# Fitting a minibinder to an SCO family protein

The surface that this minibinder covers, on an SCO family protein from Pseudomonadota, is built from helices and neighbouring loops, and it mixes nonpolar side chains with polar groups. Every structure and binding outcome described here is a computed prediction, not a laboratory measurement.

Target sequence: MASDLPNDSLYQLRVQLVSQTGSKVGLNLDQGYPTLLSMFYGSCTAACPMLITSIQVYESHLDPASQARLRVLLVSFDPSADTPEQLAKLAQLHRADPVRWTFASASETDARKIAALLGFSYRRLPDGTFDHSLLIKLLDREGRVVGATTTLVGDTEFQAKLQKATSANAP

Starting binder: SSVEEMEELLYFFFVKNRGNPERFVAALASFKKEIRKILSDEDIERLYKKMSKVDPEMARRFLEEIRKP

A model of the two together, with the target as the first chain:
Amino acid sequence: MASDLPNDSLYQLRVQLVSQTGSKVGLNLDQGYPTLLSMFYGSCTAACPMLITSIQVYESHLDPASQARLRVLLVSFDPSADTPEQLAKLAQLHRADPVRWTFASASETDARKIAALLGFSYRRLPDGTFDHSLLIKLLDREGRVVGATTTLVGDTEFQAKLQKATSANAP
Amino acid sequence: SSVEEMEELLYFFFVKNRGNPERFVAALASFKKEIRKILSDEDIERLYKKMSKVDPEMARRFLEEIRKP
């Protein structure tokens, strides 16, 4: 599997995630589908819900066939708080499609590996919350980064890349 | 446009968070500067009127929060 991946594929990274259903999965769980990938923490009452909503708006601009091809993977960097039960509650709150959306957590060690791979920054603050970047990566079917955005809205270049990556003929 | 996309995002988020006004207001507070870089006073008033047709009380919470310094 790994030997068949492009050298620049993020799916080369070997980590273990635990999904909202309790399933153990790899970063490559959506291999074969274009994927939006980001990191979050579930007790973030303000910024993370807005990030999730931003992703839902981006995908809503796709035609139904393109949307059906898209997968969304959100990886928590706070595994002690983001149990499968808490992740499932978050998915239900946002009415995320369970076929296309996966909420998962990584161990603290694996979260650092994933963050480094993505260029995502986070640190725990004295009050127990996190300071972290906003970053959404768009992966092709083999896990290569083909787009990225750091803004909630107005990134027309990213939207165009999303449309291209979700087309029937995309690699 | 950025204006249209921000209005769409905020309206979708408003509708999704009916019944949880504290979550809605907290998110606004966190992104207020980014929102105000894109939306003018006229845009905010237009969005407020649209929100008011759905939930007048939460629409007032939107207006109160977005206007705070």

On the target, a helical stretch carries Pro49, Met50, Thr53, Gln56, Val57, Ser60 and His61, with His94 nearby. One loop supplies Thr45 and Ala46, and another Leu152, Val153 and Gly154. The binder meets this surface with its first two helices. Each candidate is made from, and compared with, the best design so far, called the baseline.

## Glu5→Ala, Arg23→Asp, Ala26→Arg and Asp41→Pro

Binder Glu5 rests on target Val153 and hydrogen-bonds to the Gly154 backbone. Arg23 meets target Pro49, Leu93 and His94, Ala26 grazes target Thr45 and Ala46, and Asp41 makes no lasting contact.

The variant is predicted to gain affinity, and it becomes the baseline. Ala5 keeps the Val153 contact, Arg26 settles on target Thr45, and Asp23 gives up the arginine's contacts. Those contacts appear dispensable, although no single substitution can take the credit.

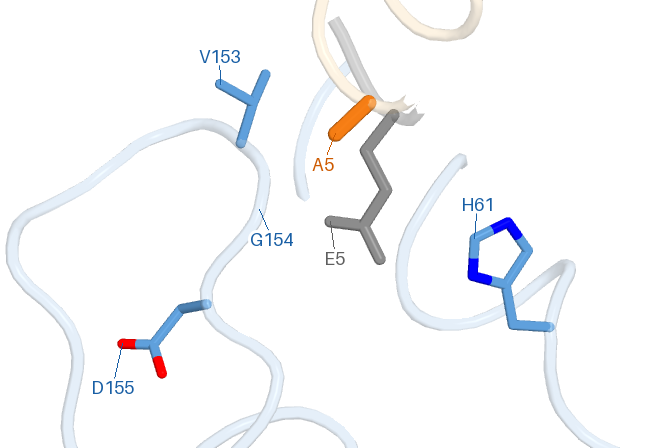
Glu5→Ala, with the old side chain gray, the new one orange, and target His61, Val153 and Gly154 blue. Here and below, any dashes link polar atoms that lie close in one sampled model; the description keeps to bonds found in a majority of the models.

## Phe12→Arg and Ser30→Ile

Binder Phe12, in helix 1, lies across target Thr53, Gln56 and Val57. Ser30, in helix 2, touches target Ala46.

The pair greatly strengthens predicted binding and is carried forward. Arg12 stays against Thr53 and hydrogen-bonds to target Ser60, as binder Glu8 now does, while Ile30 makes only faint contact. Arginine may suit this partly polar patch better than a ring, but its effect is not isolated.

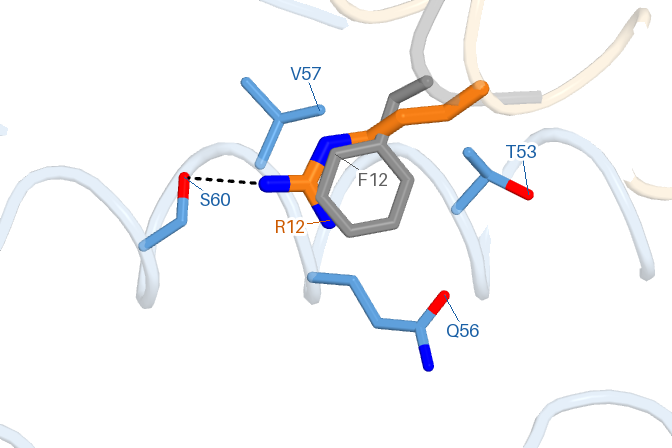
Phe12→Arg beside target Thr53, Gln56, Val57 and Ser60.

## Asp43→Glu, Phe62→Tyr and Ile66→Leu

These binder residues, in helices 3 and 4, have no stable contact with the target.

The model says the substitutions strengthen the interface, and all are kept. The new side chains also stay off the target, so direct contacts do not explain the gain.

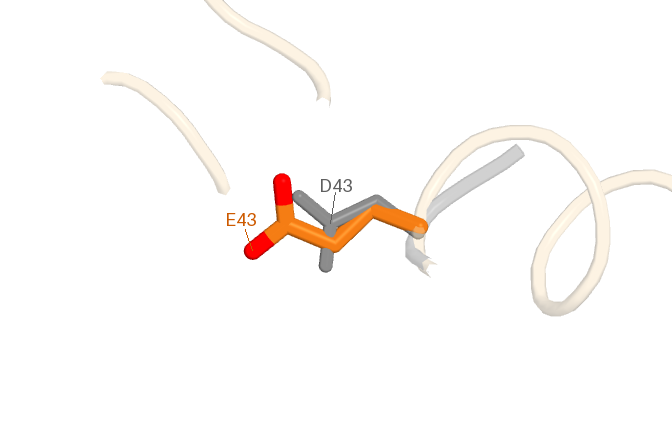
Asp43→Glu, with no target residue close enough to draw.

## Ala5→Trp, Leu9→Ile and Phe13→Met

Along binder helix 1, Ala5 touches target Val153, Leu9 spans the target's helix and Leu152–Val153 loop, and Phe13 covers target Pro49 and Met50.

Introduced together, these substitutions are a large setback for predicted binding. The candidate cannot be placed reliably on the target. Reshaping this nonpolar face probably spoils its fit.

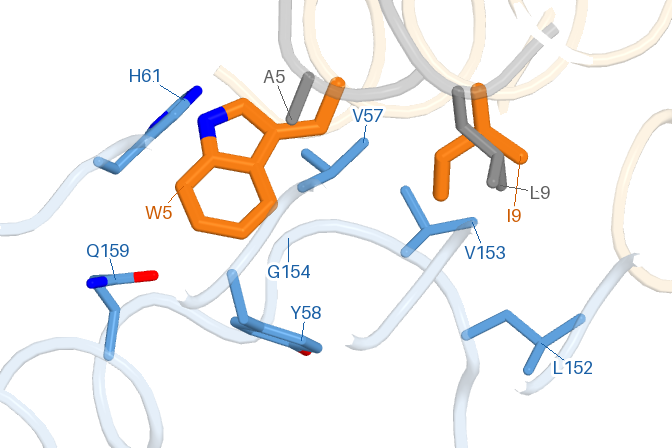
Leu9→Ile and Ala5→Trp near target Val57, His61, Leu152 and Val153.

## Glu34→Asp and Ile38→Met

Binder Glu34 leans on target Leu152 and hydrogen-bonds to its backbone. Ile38 brushes target Val153.

Predicted binding after these substitutions remains comparable, and the baseline stands. The shorter Asp34 loses its hold on Leu152, while Met38 skims target Thr151 and Val153. Either the backbone bond matters little or other changes offset its loss.

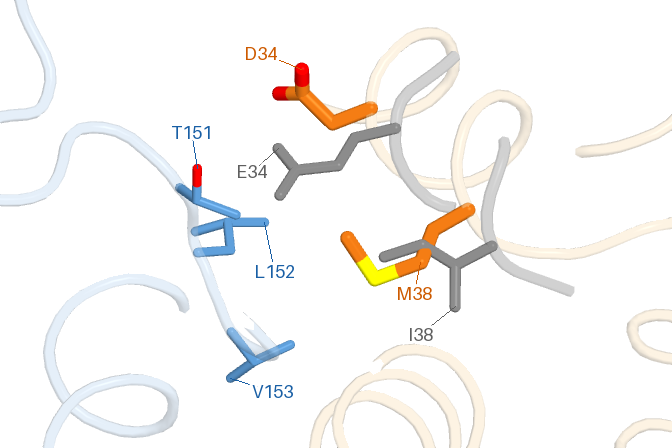
Glu34→Asp and Ile38→Met beside target Thr151, Leu152 and Val153.

## Asn17→Met and Arg18→Ala

Neither binder Asn17, at the end of helix 1, nor Arg18, in the following loop, holds a contact with the target.

This variant is expected to gain affinity and becomes the baseline. Met17 lightly touches target Thr45 and Pro49, and Ala18 stays clear. A little extra nonpolar cover may help, though such faint contact is a thin explanation.

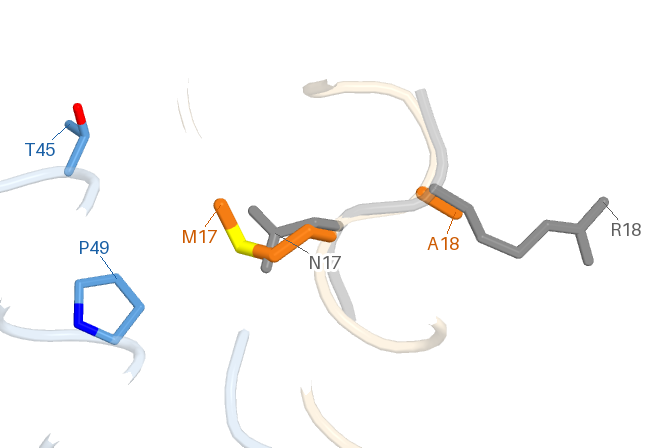
Asn17→Met and Arg18→Ala with target Thr45 and Pro49.

## Phe13→Trp and Ile38→Val

Binder Phe13 sits on target Pro49 and Met50, while Ile38 only just reaches target Val153.

The pair sharply weakens modelled binding and is dropped. Trp13 meets the same residues as phenylalanine, Val38 falls out of contact, and binder Asp23 loses the packing it has by now acquired on target Thr45. The larger ring may fit poorly, but Val38 could share the blame.

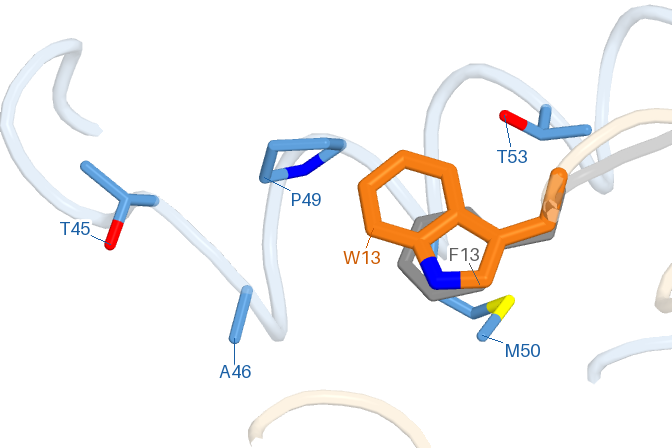
Phe13→Trp among target Thr45, Pro49, Met50 and Thr53.

## Phe13→Lys

Here the binder's ring over target Pro49 and Met50 is the only side chain replaced.

The model says Phe13→Lys severely weakens the interface, and no dependable arrangement of the complex emerges. A flexible, charged side chain is probably a poor partner for this nonpolar patch, where it would shed water with little in return.

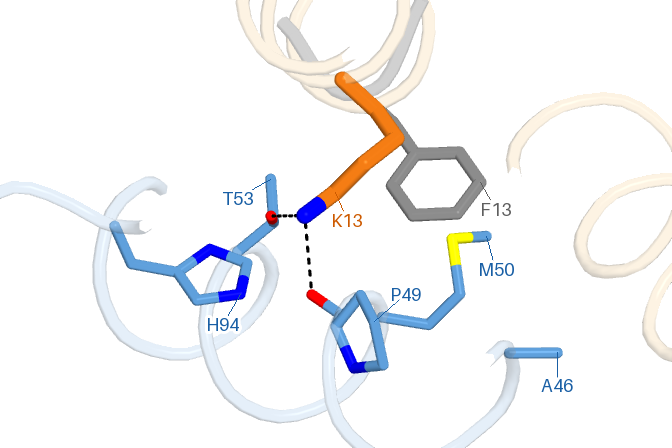
Phe13→Lys among target Pro49, Met50, Thr53 and His94.

## Glu8→Asp, Leu9→Gln and Met17→Arg

Binder Glu8 rests on target Val57 and hydrogen-bonds to Ser60 and His61. Leu9 nestles among residues including target Met50, Val57 and Val153, and Met17 grazes target Thr45 and Pro49.

In this binder, the combination is a major setback for predicted binding, and the candidate's position on the target becomes uncertain. Polar glutamine in leucine's largely nonpolar seat is a plausible cause, as is aspartate's shorter reach.

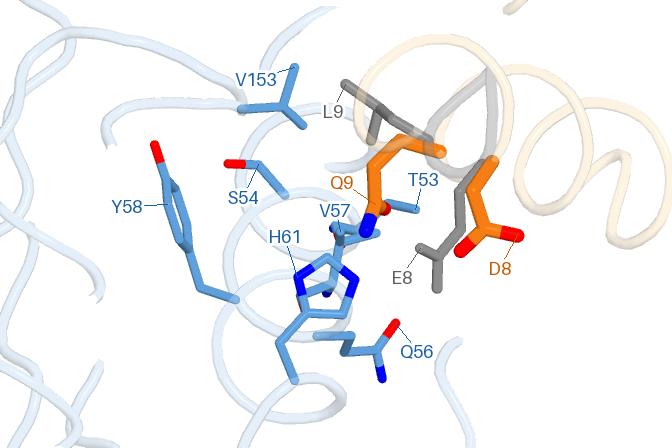
Leu9→Gln and Glu8→Asp, laid onto the earlier design's pose, near target Thr53, Val57, His61 and Val153.

## Ala27→Val

Binder Ala27, in helix 2, sets its methyl group against target Ala46.

Computed binding after Ala27→Val deteriorates markedly, so alanine stays. Valine keeps Ala46 and also reaches target Met50, but binder Asp23 loses a hydrogen bond to target Thr45. The branched side chain may crowd a close fit or suit the helix less well. Added contact need not mean a better interface.

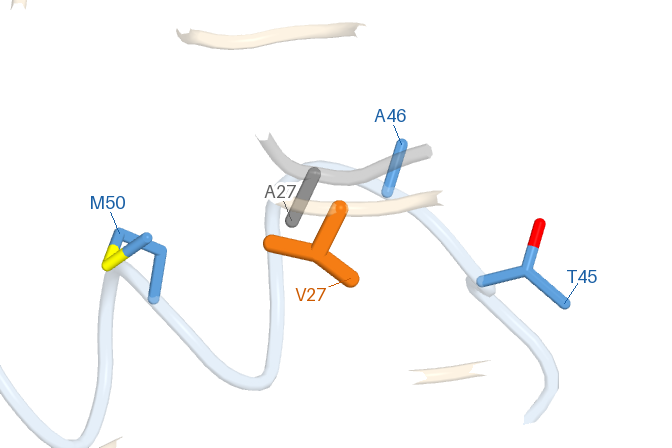
Ala27→Val beside target Thr45, Ala46 and Met50.

## Ser2→Ala

Binder Ser2, near the start of helix 1, lightly brushes target Val153 and Gly154.

The Ser2→Ala variant is predicted to gain affinity and becomes the baseline. Its contacts are unchanged and offer no explanation, though alanine's preference for helices may play a part.

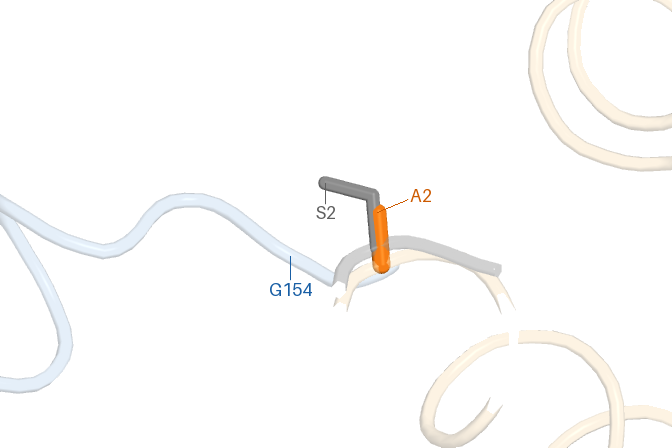
Ser2→Ala beside target Gly154.

## Leu10→Lys, Met17→Ile and Arg26→Ala

Binder Leu10 skims target Met50, Met17 skims target Thr45 and Pro49, and Arg26 now lies against target Ala46.

The set greatly weakens predicted binding, leaving no trustworthy placement of the binder. A charge near Met50 or lost cover over Ala46 could be responsible, but the effects cannot be separated.

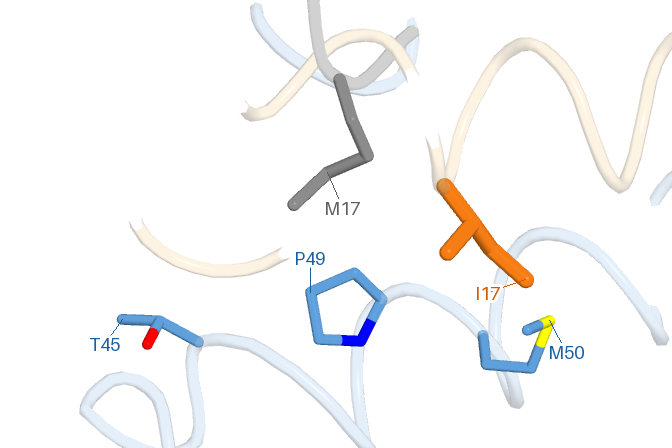
Met17→Ile, laid onto the earlier design's pose, near target Thr45, Pro49 and Met50.

## Arg26→Tyr and Glu34→Asp

In binder helix 2, Arg26 touches target Ala46, and Glu34 holds target Leu152 through packing and a backbone hydrogen bond.

The model says this pair weakens the interface, and the baseline stands. Tyr26 keeps the Ala46 contact, while Asp34 again lets go of Leu152. Since Asp34 is tolerated alongside Met38, either tyrosine carries the cost here or methionine compensates there.

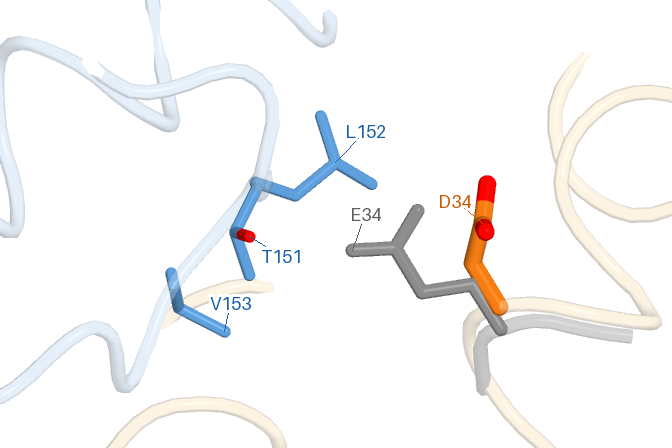
Glu34→Asp beside target Thr151, Leu152 and Val153.

## Met6→Ala, Lys16→Gln, Ile30→Val and Glu34→Arg

Binder Lys16 hydrogen-bonds to target Thr53, Gln56 and His94. Met6 touches target Val153, Ile30 grazes target Ala46 and Ala47, and Glu34 bonds to the target's Leu152 backbone.

Together these substitutions are a large setback for modelled binding. Gln16 loses the Gln56 bond, Arg34 trades Leu152 for target Leu134, and Val30 slips out of contact, while Ala6 still reaches Val153. The lost hydrogen bonds may contribute, along with the altered charges.

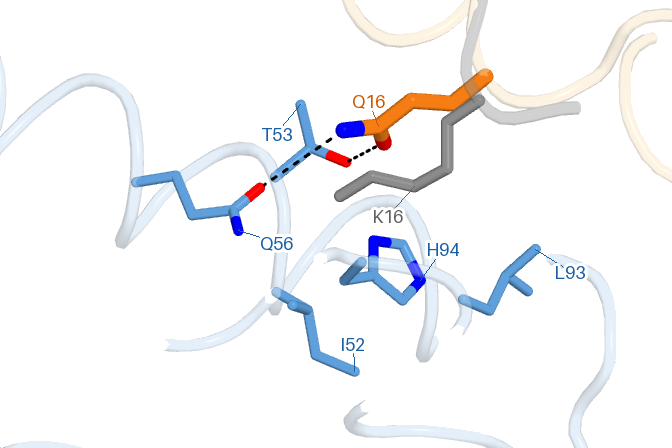
Lys16→Gln among target Thr53, Gln56, Leu93 and His94.

## Glu8→Arg and Arg12→Glu

These substitutions swap charges one turn apart on binder helix 1. In the baseline, Glu8 touches target Val57 and bonds to Ser60 and His61, and Arg12 lies on target Thr53.

Predicted binding after the swap deteriorates steeply. Arg8 keeps Val57 and Ser60 but loses His61, and Glu12 hardly reaches Thr53. Net charge is unchanged, which suggests that the placement of each group matters.

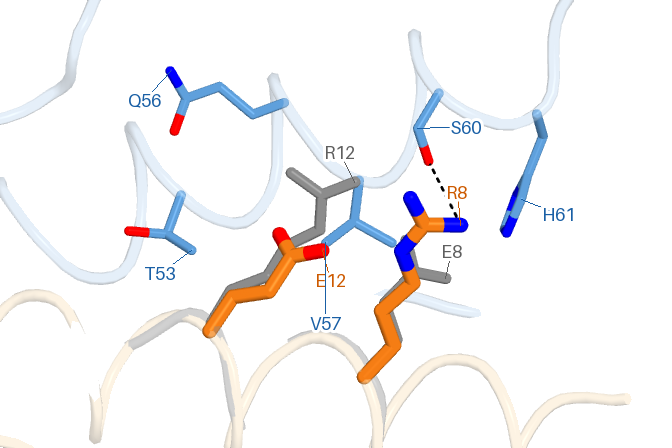
Glu8→Arg and Arg12→Glu facing target Thr53, Val57, Ser60 and His61.

## Glu8→Arg, Lys16→Arg, Asp23→Trp and Phe31→Tyr

Binder Glu8 and Lys16 hydrogen-bond to the target's helices, and Asp23 to target Thr45. Phe31 nests among target Ala47, Met50, Leu134 and Leu152.

The variant is predicted to lose much affinity and is set aside. The binder shifts: Arg8 loses contact, Arg16 moves to target Val153, Trp23 to target Thr53, Gln56 and Val57, and Tyr31 to target Pro49 and His94. The original arrangement probably cannot accommodate these larger side chains together.

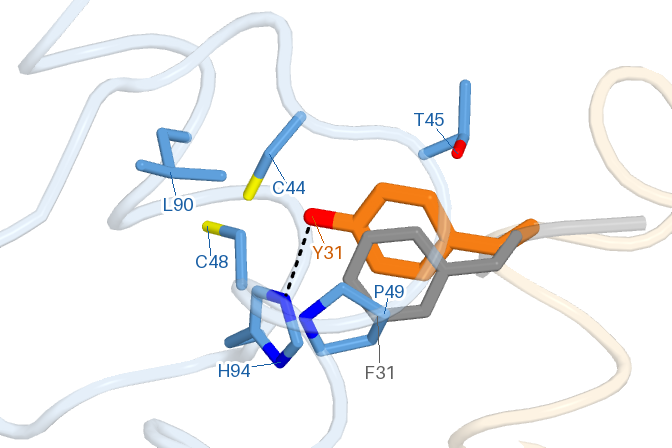
Phe31→Tyr, with the old binder laid onto the new pose, near target Thr45, Pro49 and His94.

## What this surface asks of a binder

The best design is the baseline reached with Ser2→Ala. It also carries Glu5→Ala, Phe12→Arg, Asn17→Met, Arg18→Ala, Arg23→Asp, Ala26→Arg, Ser30→Ile, Asp41→Pro, Asp43→Glu, Phe62→Tyr and Ile66→Leu. Its interface is modelled with confidence, and its predicted binding is far better than the starting binder's.

Final binder: SAVEAMEELLYRFFVKMAGNPEDFVRALAIFKKEIRKILSPEEIERLYKKMSKVDPEMARRYLEELRKP

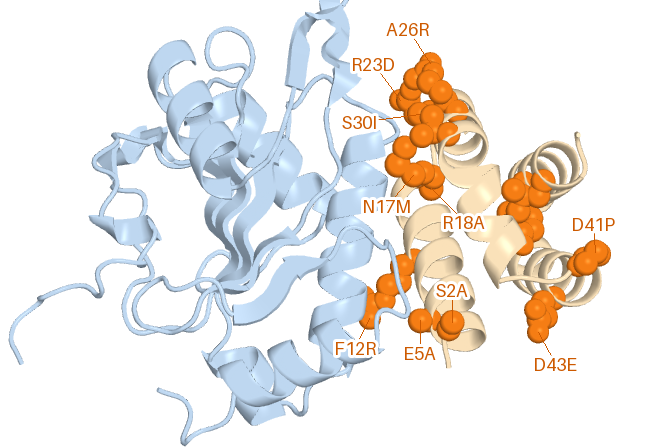
The final complex, with the target pale blue, the binder pale orange, and side chains that differ from the start as orange spheres.

The predictions favor a nonpolar centre on the binder: Leu9 between the target's helix and Leu152–Val153 loop, Phe13 over target Pro49 and Met50, and Phe31 against target Met50 and Leu152. Beside these, they favor a small Ala27 against target Ala46.

Around that centre they favor well-placed polar groups, with binder Glu8 facing target Ser60 and His61, Arg12 on target Thr53, and Lys16 reaching target Thr53, Gln56 and His94. Binder Asp23 and Glu34 add hydrogen bonds to the target's loops, though the latter seems less essential.

They disfavor lysine at binder position 13 and valine at 27, and prefer alanine to serine at 2, each on the evidence of a lone substitution. Less certainly, because the evidence comes from combined substitutions, they disfavor reshaping Leu9, enlarging Phe13 and exchanging the charges at positions 8 and 12.